# Substitutions in an antibody Fv against bacterial acyl carrier protein

The surface this Fv covered on bacterial acyl carrier protein was mostly one loop, with exposed backbone, acidic side chains and small hydrophobic patches, plus the edges of nearby helices.

Target sequence: MTPNAQILHNKINEVLEESGRERVAELTPLARLKQDLDLDSLDLAVLTVKIEAATGIDIFADGLVETVGEILAKMQR

Starting Fv: VH: QVQLVQSGAELKKPGSSVKVSCKASGYTNSIYDFNWVKQAPGQGLEWIGRIASKSGEKHYNQDFKDKATLTVDKSTNTAYMELSSLRSEDTAVYYCARLLLSGTMDWGQGTLVTVSS VL: DIQMTQSPSTLSASVGDRVTITCKASENVSGLFSWYQQKPGKAPKLLIYGASNLGTGVPSRFSGSGSGTDFTLTISSLQPDDFATYYCGQLNDTSWTFGQGTKVEVK

The two are predicted to dock like this:
């Protein structure tokens, strides 16, 4: 797994755990943030902050993202 | 490391049905799809549909919506594809596949279904 | 639905050749664009995902490029192991569409 993919997976699981939800062991890049991961607007805001802290990248700079894979693409610059 | 293992080859008569299984090794709390792909002898790849491993949400290729029924058993991490009203043109190798975030795509070994009168 | 057209359908090549296969989509690709390799009697194998990223264990002589509707797979120096059929495809949350395939065979 690439370093960015591992960072993203870990940060998603941090957000889930911090809201009392179970970690996701295996994840597809096609997973939808809201519909499949149940991430609401607050969760996404927290996730964005965590990714920026880890990578320096604001994943919402160019608009909304819907899937895990879209986040990963923005992390790769 | 993680594998998709499919059920064995099937020889079927026209008009019958067949159920092919695809068992994933790994964790039960996972979010990915089991995809099913048909390859008729000497032909290319044709997507049949997918079923989400956790939610059971389904999507079908329009051409297969009346042919294939997809189910999943989350407790065994096993997906199933049932093909109904078998005809000779259903003779093919059927694969299951899944894409993971690591950039790894797992494919089952394939299940040959032969429909013969 | 999106359609994928590969060119050429068949390609004769020698070991050492630079091989280029193209894939044209009928509309902009919004999902995951990938290339697959398949040998007779075997399941397909992921070569390239996200248009340009090498799959696990894929030799560096394989590369992918393109965006929108036009995509290219390149083998910089064809090896004996590379004689196979290659497919492009788009995978998204609702569908998976493949090109018709390109057979790379011995000249």
């Amino acid at each position: 797994m690439t370093p960015n993919a591992q960072i993203l997976h870990n940060k998603i699981n941090e957000v889930l755990e911090e809201s009392g939800r179970e970690r996701v062991a295996e994840l597809t890049p096609l997973a939808r943030l809201k519909q499949d991961l149940d991430l609401d607007s607050l969760d996404l805001a927290v996730l964005t902050v965590k990714i920026e802290a880890a990578t320096g990248i604001d994943i919402f700079a160019d608009g909304l993202v819907e899937t895990v894979g879209e986040i990963l693409a923005k992390m790769q610059r | 490391q993680v594998q998709l293992v499919q059920s064995g080859a099937e020889l079927k008569k026209p008009g019958s049905s067949v159920k092919v299984s695809c068992k994933a090794s790994g964790y039960t709390n996972s979010i990915y799809d089991f995809n099913w792909v048909k390859q008729a002898p000497g032909q290319g790849l044709e997507w049949i549909g997918r079923i989400a491993s956790k939610s059971g949400e389904k999507h079908y290729n329009q051409d297969f919506k009346d042919k294939a029924t997809l189910t999943v058993d989350k407790s065994t991490n096993t997906a199933y594809m049932e093909l109904s009203s078998l005809r000779s043109e259903d003779t093919a190798v059927y694969y299951c596949a899944r894409l993971l975030l690591s950039g790894t795509m797992d494919w089952g070994q394939g299940t040959l279904v032969t429909v013969s009168s | 639905d999106i359609q994928m057209t590969q060119s050429p359908s068949t390609l004769s090549a020698s070991v050492g050749d630079r091989v280029t296969i193209t894939c044209k989509a009928s509309e902009n690709v919004s999902g995951l664009f990938s290339w697959y390799q398949q040998k007779p009697g075997k399941a397909p194998k992921l070569l390239i995902y996200g248009a340009s990223n090498l799959g696990t264990g894929v030799p560096s002589r394989f590369s992918g490029s393109g965006s929108g509707t036009d995509f290219t797979l390149t083998i910089s120096s064809l090896q004996p192991d590379d004689f196979a059929t290659y497919y492009c495809g788009q995978l998204n949350d609702t569908s998976w569409t493949f090109g018709q395939g390109t057979k790379v065979e011995v000249k």

All structures here were generated computationally, and the effects on binding were predicted from them rather than measured. Numbering is sequential along each chain. Binder residues are labelled heavy or light, and unlabelled residues belong to the target.

Initially, heavy Asn29, Ser30 and Ile31 in CDR-H1 hydrogen-bonded to the loop's backbone. Heavy Arg98 formed a salt bridge with target Glu26, as did heavy Glu57 with target Arg32, while heavy Leu99 and Leu101 covered target Pro29. Each step was built on and compared with the reference, the best design so far.

## Step 1: heavy p.Ile31Val + heavy p.Leu100Asp + light p.Asp93Ser

Predicted affinity fell sharply. The shorter heavy Val31 kept its backbone bonds and its contact with target Leu27, but lost Val24, Asp36 and Leu37. Heavy Asp100 put a negative charge near target Glu26, and light Ser93 only grazed Leu30. Lost packing and repulsion may both have contributed.

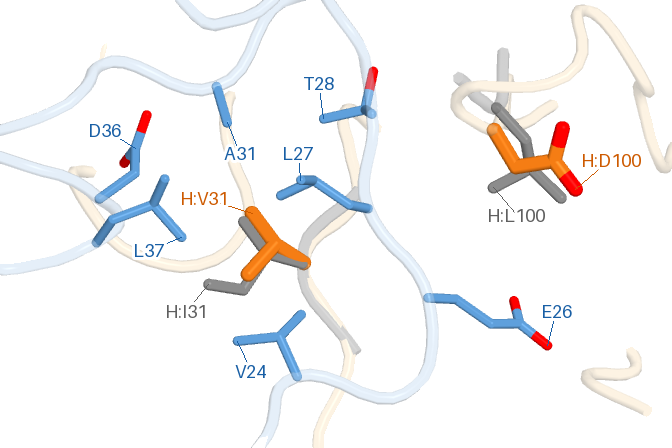
Heavy p.Ile31Val + heavy p.Leu100Asp, with old side chains gray, new ones orange, and target residues including Val24, Glu26 and Leu37 blue. Only one of the repeated predictions is pictured each time, with dashes for its possible hydrogen bonds; the text follows the consensus of the predictions, so the two can differ.

## Step 2: heavy p.Tyr32Arg

Arginine made the Fv far less likely to bind, by the model. The tyrosine had rested against target Thr28. The variant could not be placed reliably, so a poor fit for a long, charged side chain is only a guess.

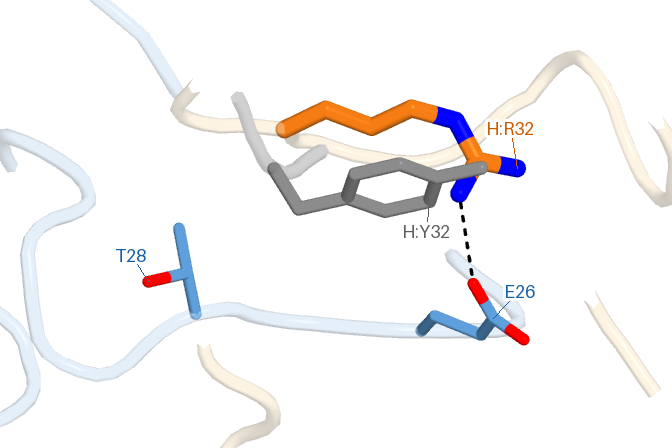
Heavy p.Tyr32Arg beside target Glu26 and Thr28.

## Step 3: heavy p.Ser30His + heavy p.Leu99Val

This pair was expected to hurt badly. Heavy Ser30 had hydrogen-bonded to both the backbone and side chain of target Glu26, while heavy Leu99 had engaged Thr28 and Pro29. A bulky histidine or beta-branched valine might have disturbed that fit, but no dependable structure emerged.

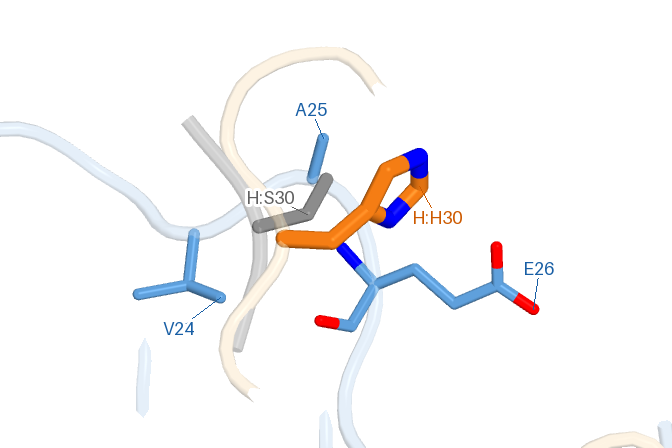
Heavy p.Ser30His with target Val24, Ala25 and Glu26.

## Step 4: heavy p.Tyr27Phe + heavy p.Ser30Glu + light p.Asp93Asn

The predicted effect was strongly negative. Heavy Phe27 lost the tyrosine's contacts with target Ala25 and Glu26. Heavy Glu30 replaced two hydrogen bonds to Glu26 with a plausibly repulsive meeting of carboxylates. Gains elsewhere, including light Asn93 against target Arg32, did not compensate.

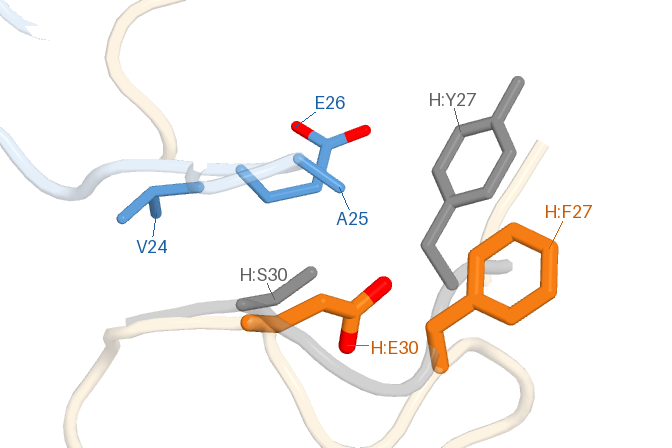
Heavy p.Ser30Glu + heavy p.Tyr27Phe near target Val24, Ala25 and Glu26.

## Step 5: heavy p.Tyr27Leu + heavy p.Leu101Met + heavy p.Ser102Tyr

Predicted affinity was about unchanged, and the reference stayed. Heavy Leu27 kept target Ala25 but lost Glu26. Heavy Met101 preserved the leucine's contacts and added Ala5, while heavy Tyr102 left Met1 for Ala5, Gln6 and a hydrogen bond to His9. Gains and losses may have cancelled.

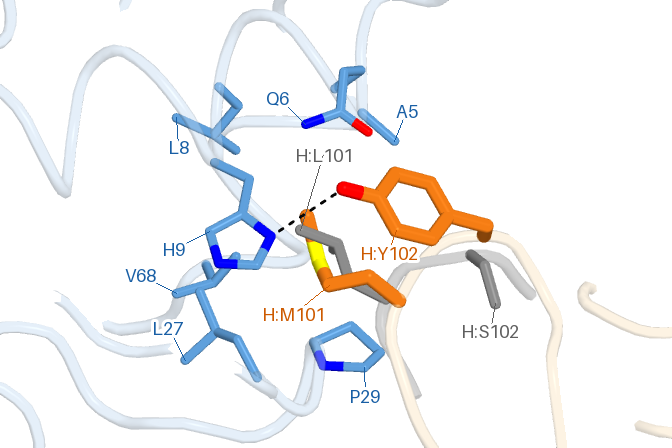
Heavy p.Leu101Met + heavy p.Ser102Tyr with target Ala5, Gln6, His9 and Leu27.

## Step 6: heavy p.Asn29Tyr

With tyrosine here, predicted affinity fell steeply. The ring lay against target Glu22 and Val24, and the backbone bond to Ala25 survived, but the hydrogen bond to the Arg23 backbone disappeared. That small polar contact apparently mattered more than extra packing.

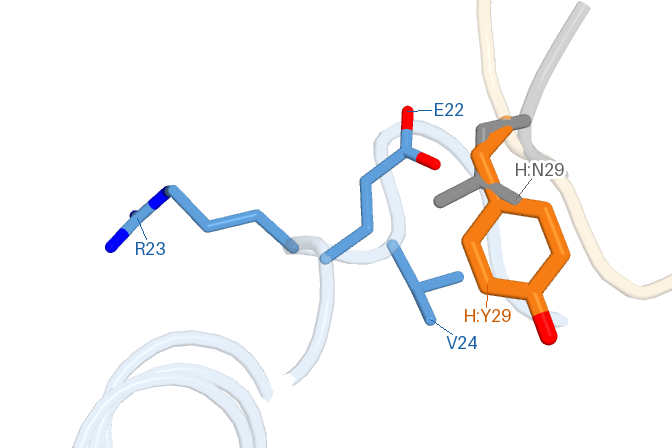
Heavy p.Asn29Tyr beside target Glu22, Arg23 and Val24.

## Step 7: heavy p.Tyr27Ser + heavy p.Ile31Leu + heavy p.Leu101Phe

By the model, this variant was much less likely to bind. The original residues had covered target Val24 through Pro29, with heavy Ile31 and Leu101 both touching target Leu27. Reshaping both may have spoiled that packing, though the complex was too uncertain to tell.

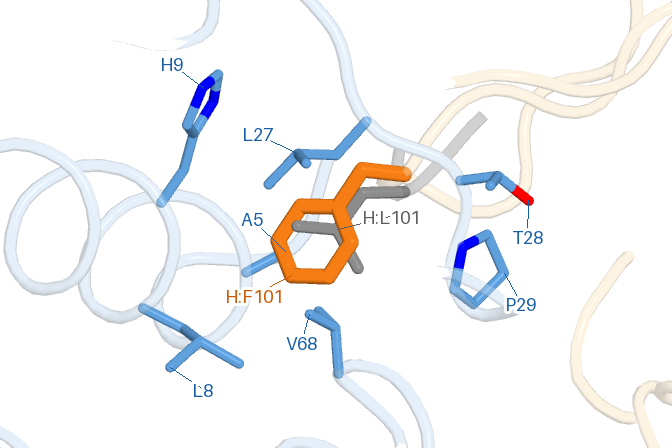
Heavy p.Leu101Phe among target His9, Leu27, Pro29 and Val68.

## Step 8: light p.Gly31Asn + light p.Asp93Glu

These substitutions were expected to help, and both entered the reference. Neither original residue had a stable target contact, nor did light Asn31. The longer light Glu93 reached target Thr67, despite approaching acidic Glu66. Extra reach is a possible explanation, but neither change was tested alone.

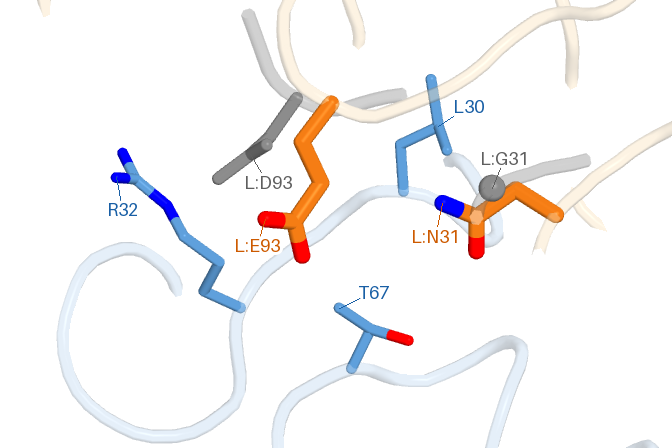
Light p.Asp93Glu + light p.Gly31Asn with target Leu30, Arg32 and Thr67.

## Step 9: heavy p.Leu100Pro

Proline had a large negative predicted effect. The leucine had only brushed target Glu26 through Pro29, and the variant gave no trustworthy arrangement. Proline restricts the backbone, which may have been unfavorable with this set of neighboring residues.

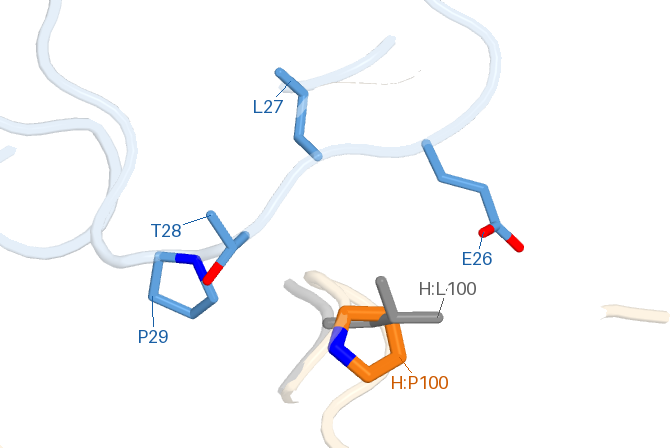
Heavy p.Leu100Pro alongside target Glu26 through Pro29.

## Step 10: heavy p.Leu100Val

Valine was expected to hurt severely. Like leucine, it merely skimmed target Glu26 through Pro29, so the contacts did not explain the result.

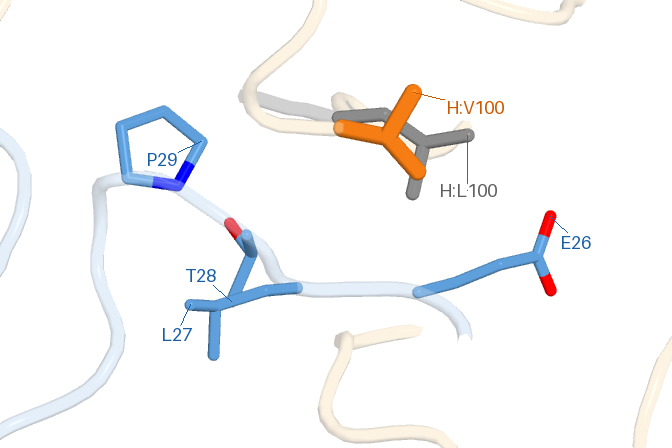
Heavy p.Leu100Val alongside target Glu26 through Pro29.

## Step 11: heavy p.Tyr27Trp + heavy p.Leu101Phe

Predicted affinity fell far below the reference. Heavy Tyr27 had lain against target Ala25 and Glu26, and heavy Leu101 against Leu27, Pro29 and Val68. Larger aromatics could have crowded either site, but there was no reliable structure to check.

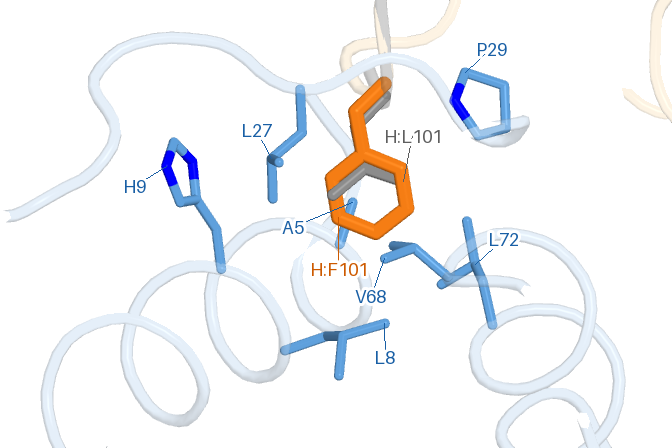
Heavy p.Leu101Phe with target Leu27, Pro29, Val68 and Leu72.

## Step 12: heavy p.Asp33Leu + heavy p.Leu99Met + heavy p.Leu100Phe

The model rated this combination far less likely to bind. Heavy Leu99 had held target Thr28 and Pro29, whereas heavy Asp33 and Leu100 had made only glancing contacts. The more hydrophobic variant had no clear placement, leaving the cause unresolved.

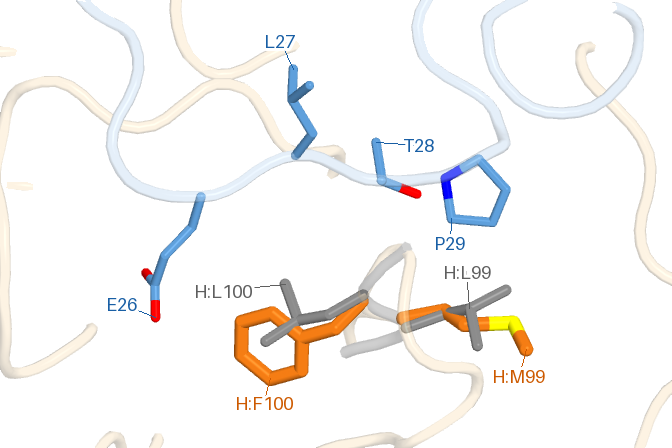
Heavy p.Leu99Met + heavy p.Leu100Phe near target Glu26 through Pro29.

## Step 13: heavy p.Tyr27Gln + heavy p.Ser30Glu + heavy p.Glu57Pro

Together these had a strongly negative predicted effect. The geometry was uncertain, but proline could not preserve heavy Glu57's salt bridge with target Arg32. Heavy Glu30 again risked repelling Glu26, and heavy Gln27 lacked the ring that had covered Ala25.

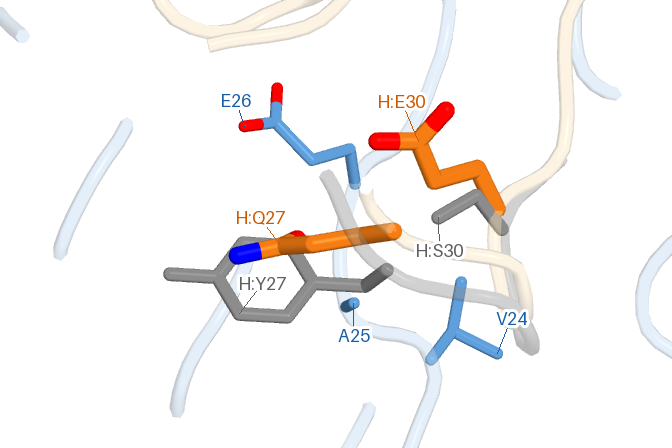
Heavy p.Ser30Glu + heavy p.Tyr27Gln beside target Val24, Ala25 and Glu26.

## Step 14: heavy p.Ala52Ile

Predicted affinity rose with isoleucine, and this became the reference. Alanine had made no lasting contact, and isoleucine only grazed target Leu30 and Asp36, so the benefit was probably indirect. Heavy Asp33 gained a hydrogen bond and packing with Thr28, and heavy Val2 met Glu26. In exchange, Glu26 lost its contact with heavy Tyr27 and its side-chain bond to heavy Ser30, while heavy Ile31 left Asp36.

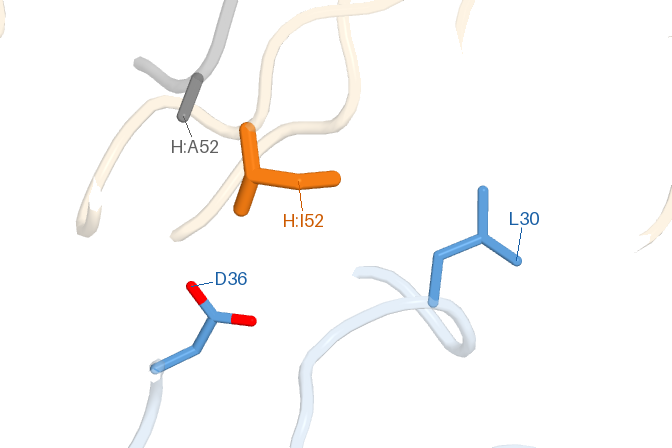
Heavy p.Ala52Ile with target Leu30 and Asp36.

## Step 15: heavy p.Tyr27Phe + heavy p.Asp33Arg + heavy p.Leu99Glu

This set was expected to hurt greatly. Heavy Arg33 gained a salt bridge with target Asp36, but lost the Thr28 hydrogen bond and approached positive Arg32. Heavy Glu99 gave up the leucine's packing against Pro29 and Leu30, a nonpolar patch presumably ill suited to charge. Heavy Phe27 kept Ala25 and added Glu26.

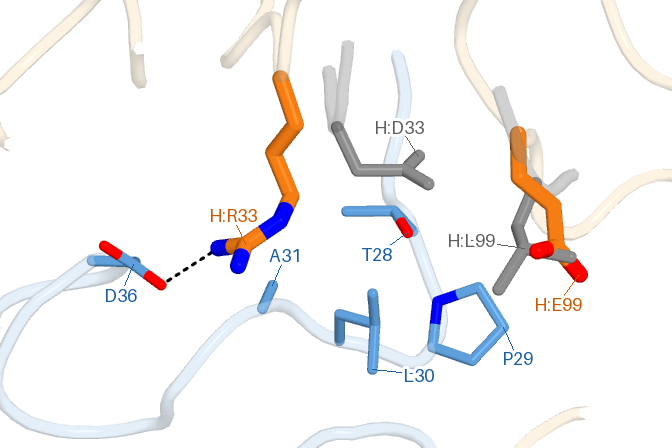
Heavy p.Asp33Arg + heavy p.Leu99Glu near target Thr28, Pro29, Leu30 and Asp36.

## Step 16: heavy p.Asn29Phe + heavy p.Ile31Val + heavy p.Tyr32Ser

A large fall in predicted affinity followed. Heavy Phe29 lost the bond to the target Arg23 backbone, as tyrosine had, and heavy Ser32 kept little of the ring's contact with Glu26. Heavy Val31 retained its contacts this time, which tentatively points toward the other two substitutions.

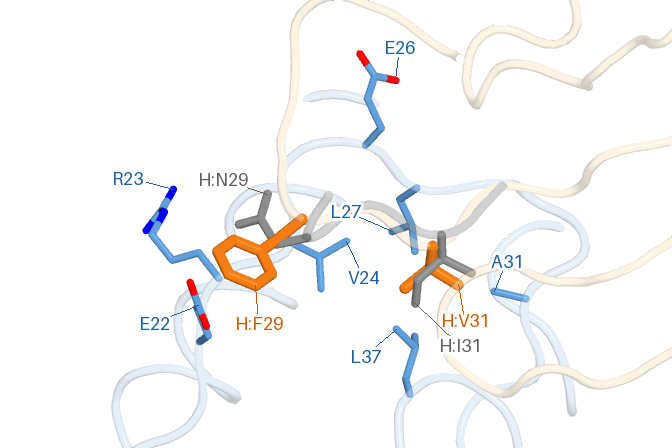
Heavy p.Ile31Val + heavy p.Asn29Phe with target Glu22, Arg23, Val24 and Leu27.

## Step 17: heavy p.Tyr32Ser + light p.Leu91Ile + light p.Glu93Asp

The Fv became less likely to bind, by the model. Heavy Ser32 again gave up packing against target Glu26, while light Ile91 kept Leu30. Light Asp93 touched Thr67, formed a salt bridge with Arg32 and sat near Glu66 instead of Glu70. Losing the ring may have outweighed the new bridge.

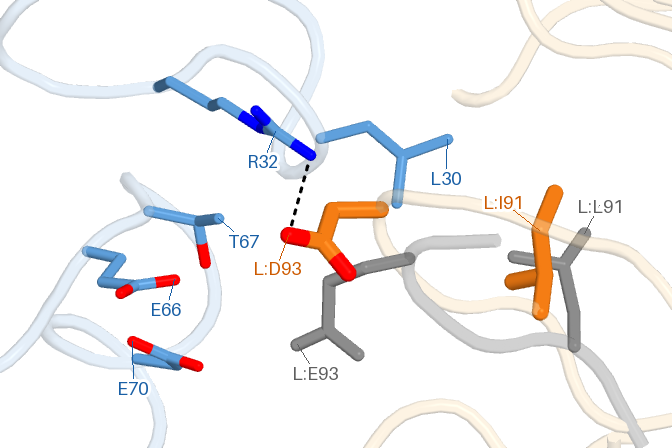
Light p.Glu93Asp + light p.Leu91Ile with target Leu30, Arg32, Glu66, Thr67 and Glu70.

## Step 18: heavy p.Tyr32Phe + heavy p.Leu100Pro + heavy p.Gly103Leu

The predicted effect was positive, and all three were kept. Heavy Phe32 preserved the aromatic contact with target Glu26, and heavy Leu103 reached Pro29, where glycine had made no consistent contact. Heavy Pro100 stayed peripheral. Target Thr28 lost its backbone bond to heavy Ile31 but gained a hydrogen bond from heavy Leu99, and heavy Asn29 added one to Glu22. Proline alone had been strongly unfavorable in step 9, so its effect apparently depended on the surrounding sequence.

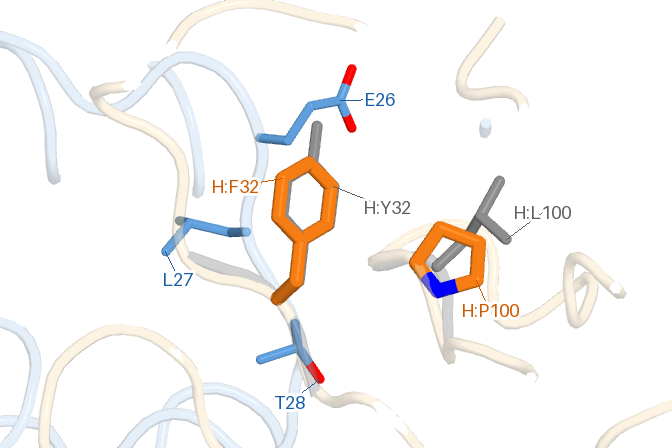
Heavy p.Tyr32Phe + heavy p.Leu100Pro beside target Glu26, Leu27 and Thr28.

## The resulting design and what the predictions favor

Step 18 gave the best design, with predicted affinity far above the start and a confidently modelled interface. It carried heavy p.Tyr32Phe + heavy p.Ala52Ile + heavy p.Leu100Pro + heavy p.Gly103Leu + light p.Gly31Asn + light p.Asp93Glu.

Final Fv: VH: QVQLVQSGAELKKPGSSVKVSCKASGYTNSIFDFNWVKQAPGQGLEWIGRIISKSGEKHYNQDFKDKATLTVDKSTNTAYMELSSLRSEDTAVYYCARLPLSLTMDWGQGTLVTVSS VL: DIQMTQSPSTLSASVGDRVTITCKASENVSNLFSWYQQKPGKAPKLLIYGASNLGTGVPSRFSGSGSGTDFTLTISSLQPDDFATYYCGQLNETSWTFGQGTKVEVK

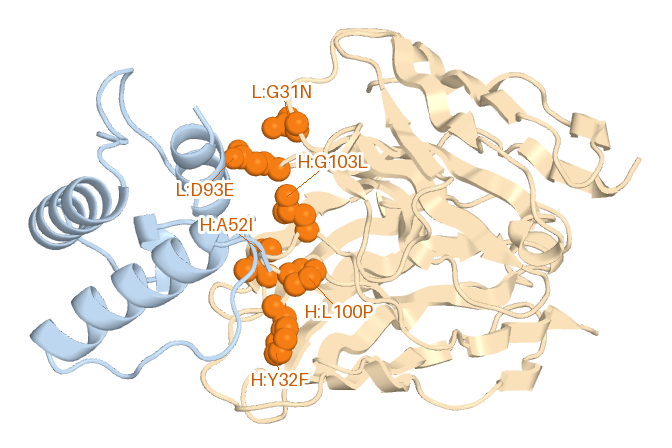
The whole final complex, with the target pale blue, the binder pale orange and side chains that differ from the start as orange spheres.

Along the target loop, the predictions favored small hydrogen-bonding side chains: heavy Asn29 at target Arg23, heavy Ser30 at Glu26 and heavy Asp33 at Thr28. Between them, they favored hydrophobic heavy Ile31 and an aromatic ring at heavy 32.

Around target Leu27, Pro29 and Leu30, the preferred design used aliphatic residues: leucines at heavy 99, 101 and 103 and light 91, plus heavy Ile52, the only substitution shown to improve predicted affinity alone. It also kept the salt bridges from heavy Arg98 and Glu57, and reached target Thr67 with light Glu93.

The predictions argued against aromatics at heavy 29, arginine at heavy 32, and valine or proline introduced alone at heavy 100. With less certainty, because these came only in combinations, they also disfavored phenylalanine at heavy 101, serine at heavy 32, and new acids at heavy 30, 99 or 100, near target Glu26 and the nonpolar patch beside it.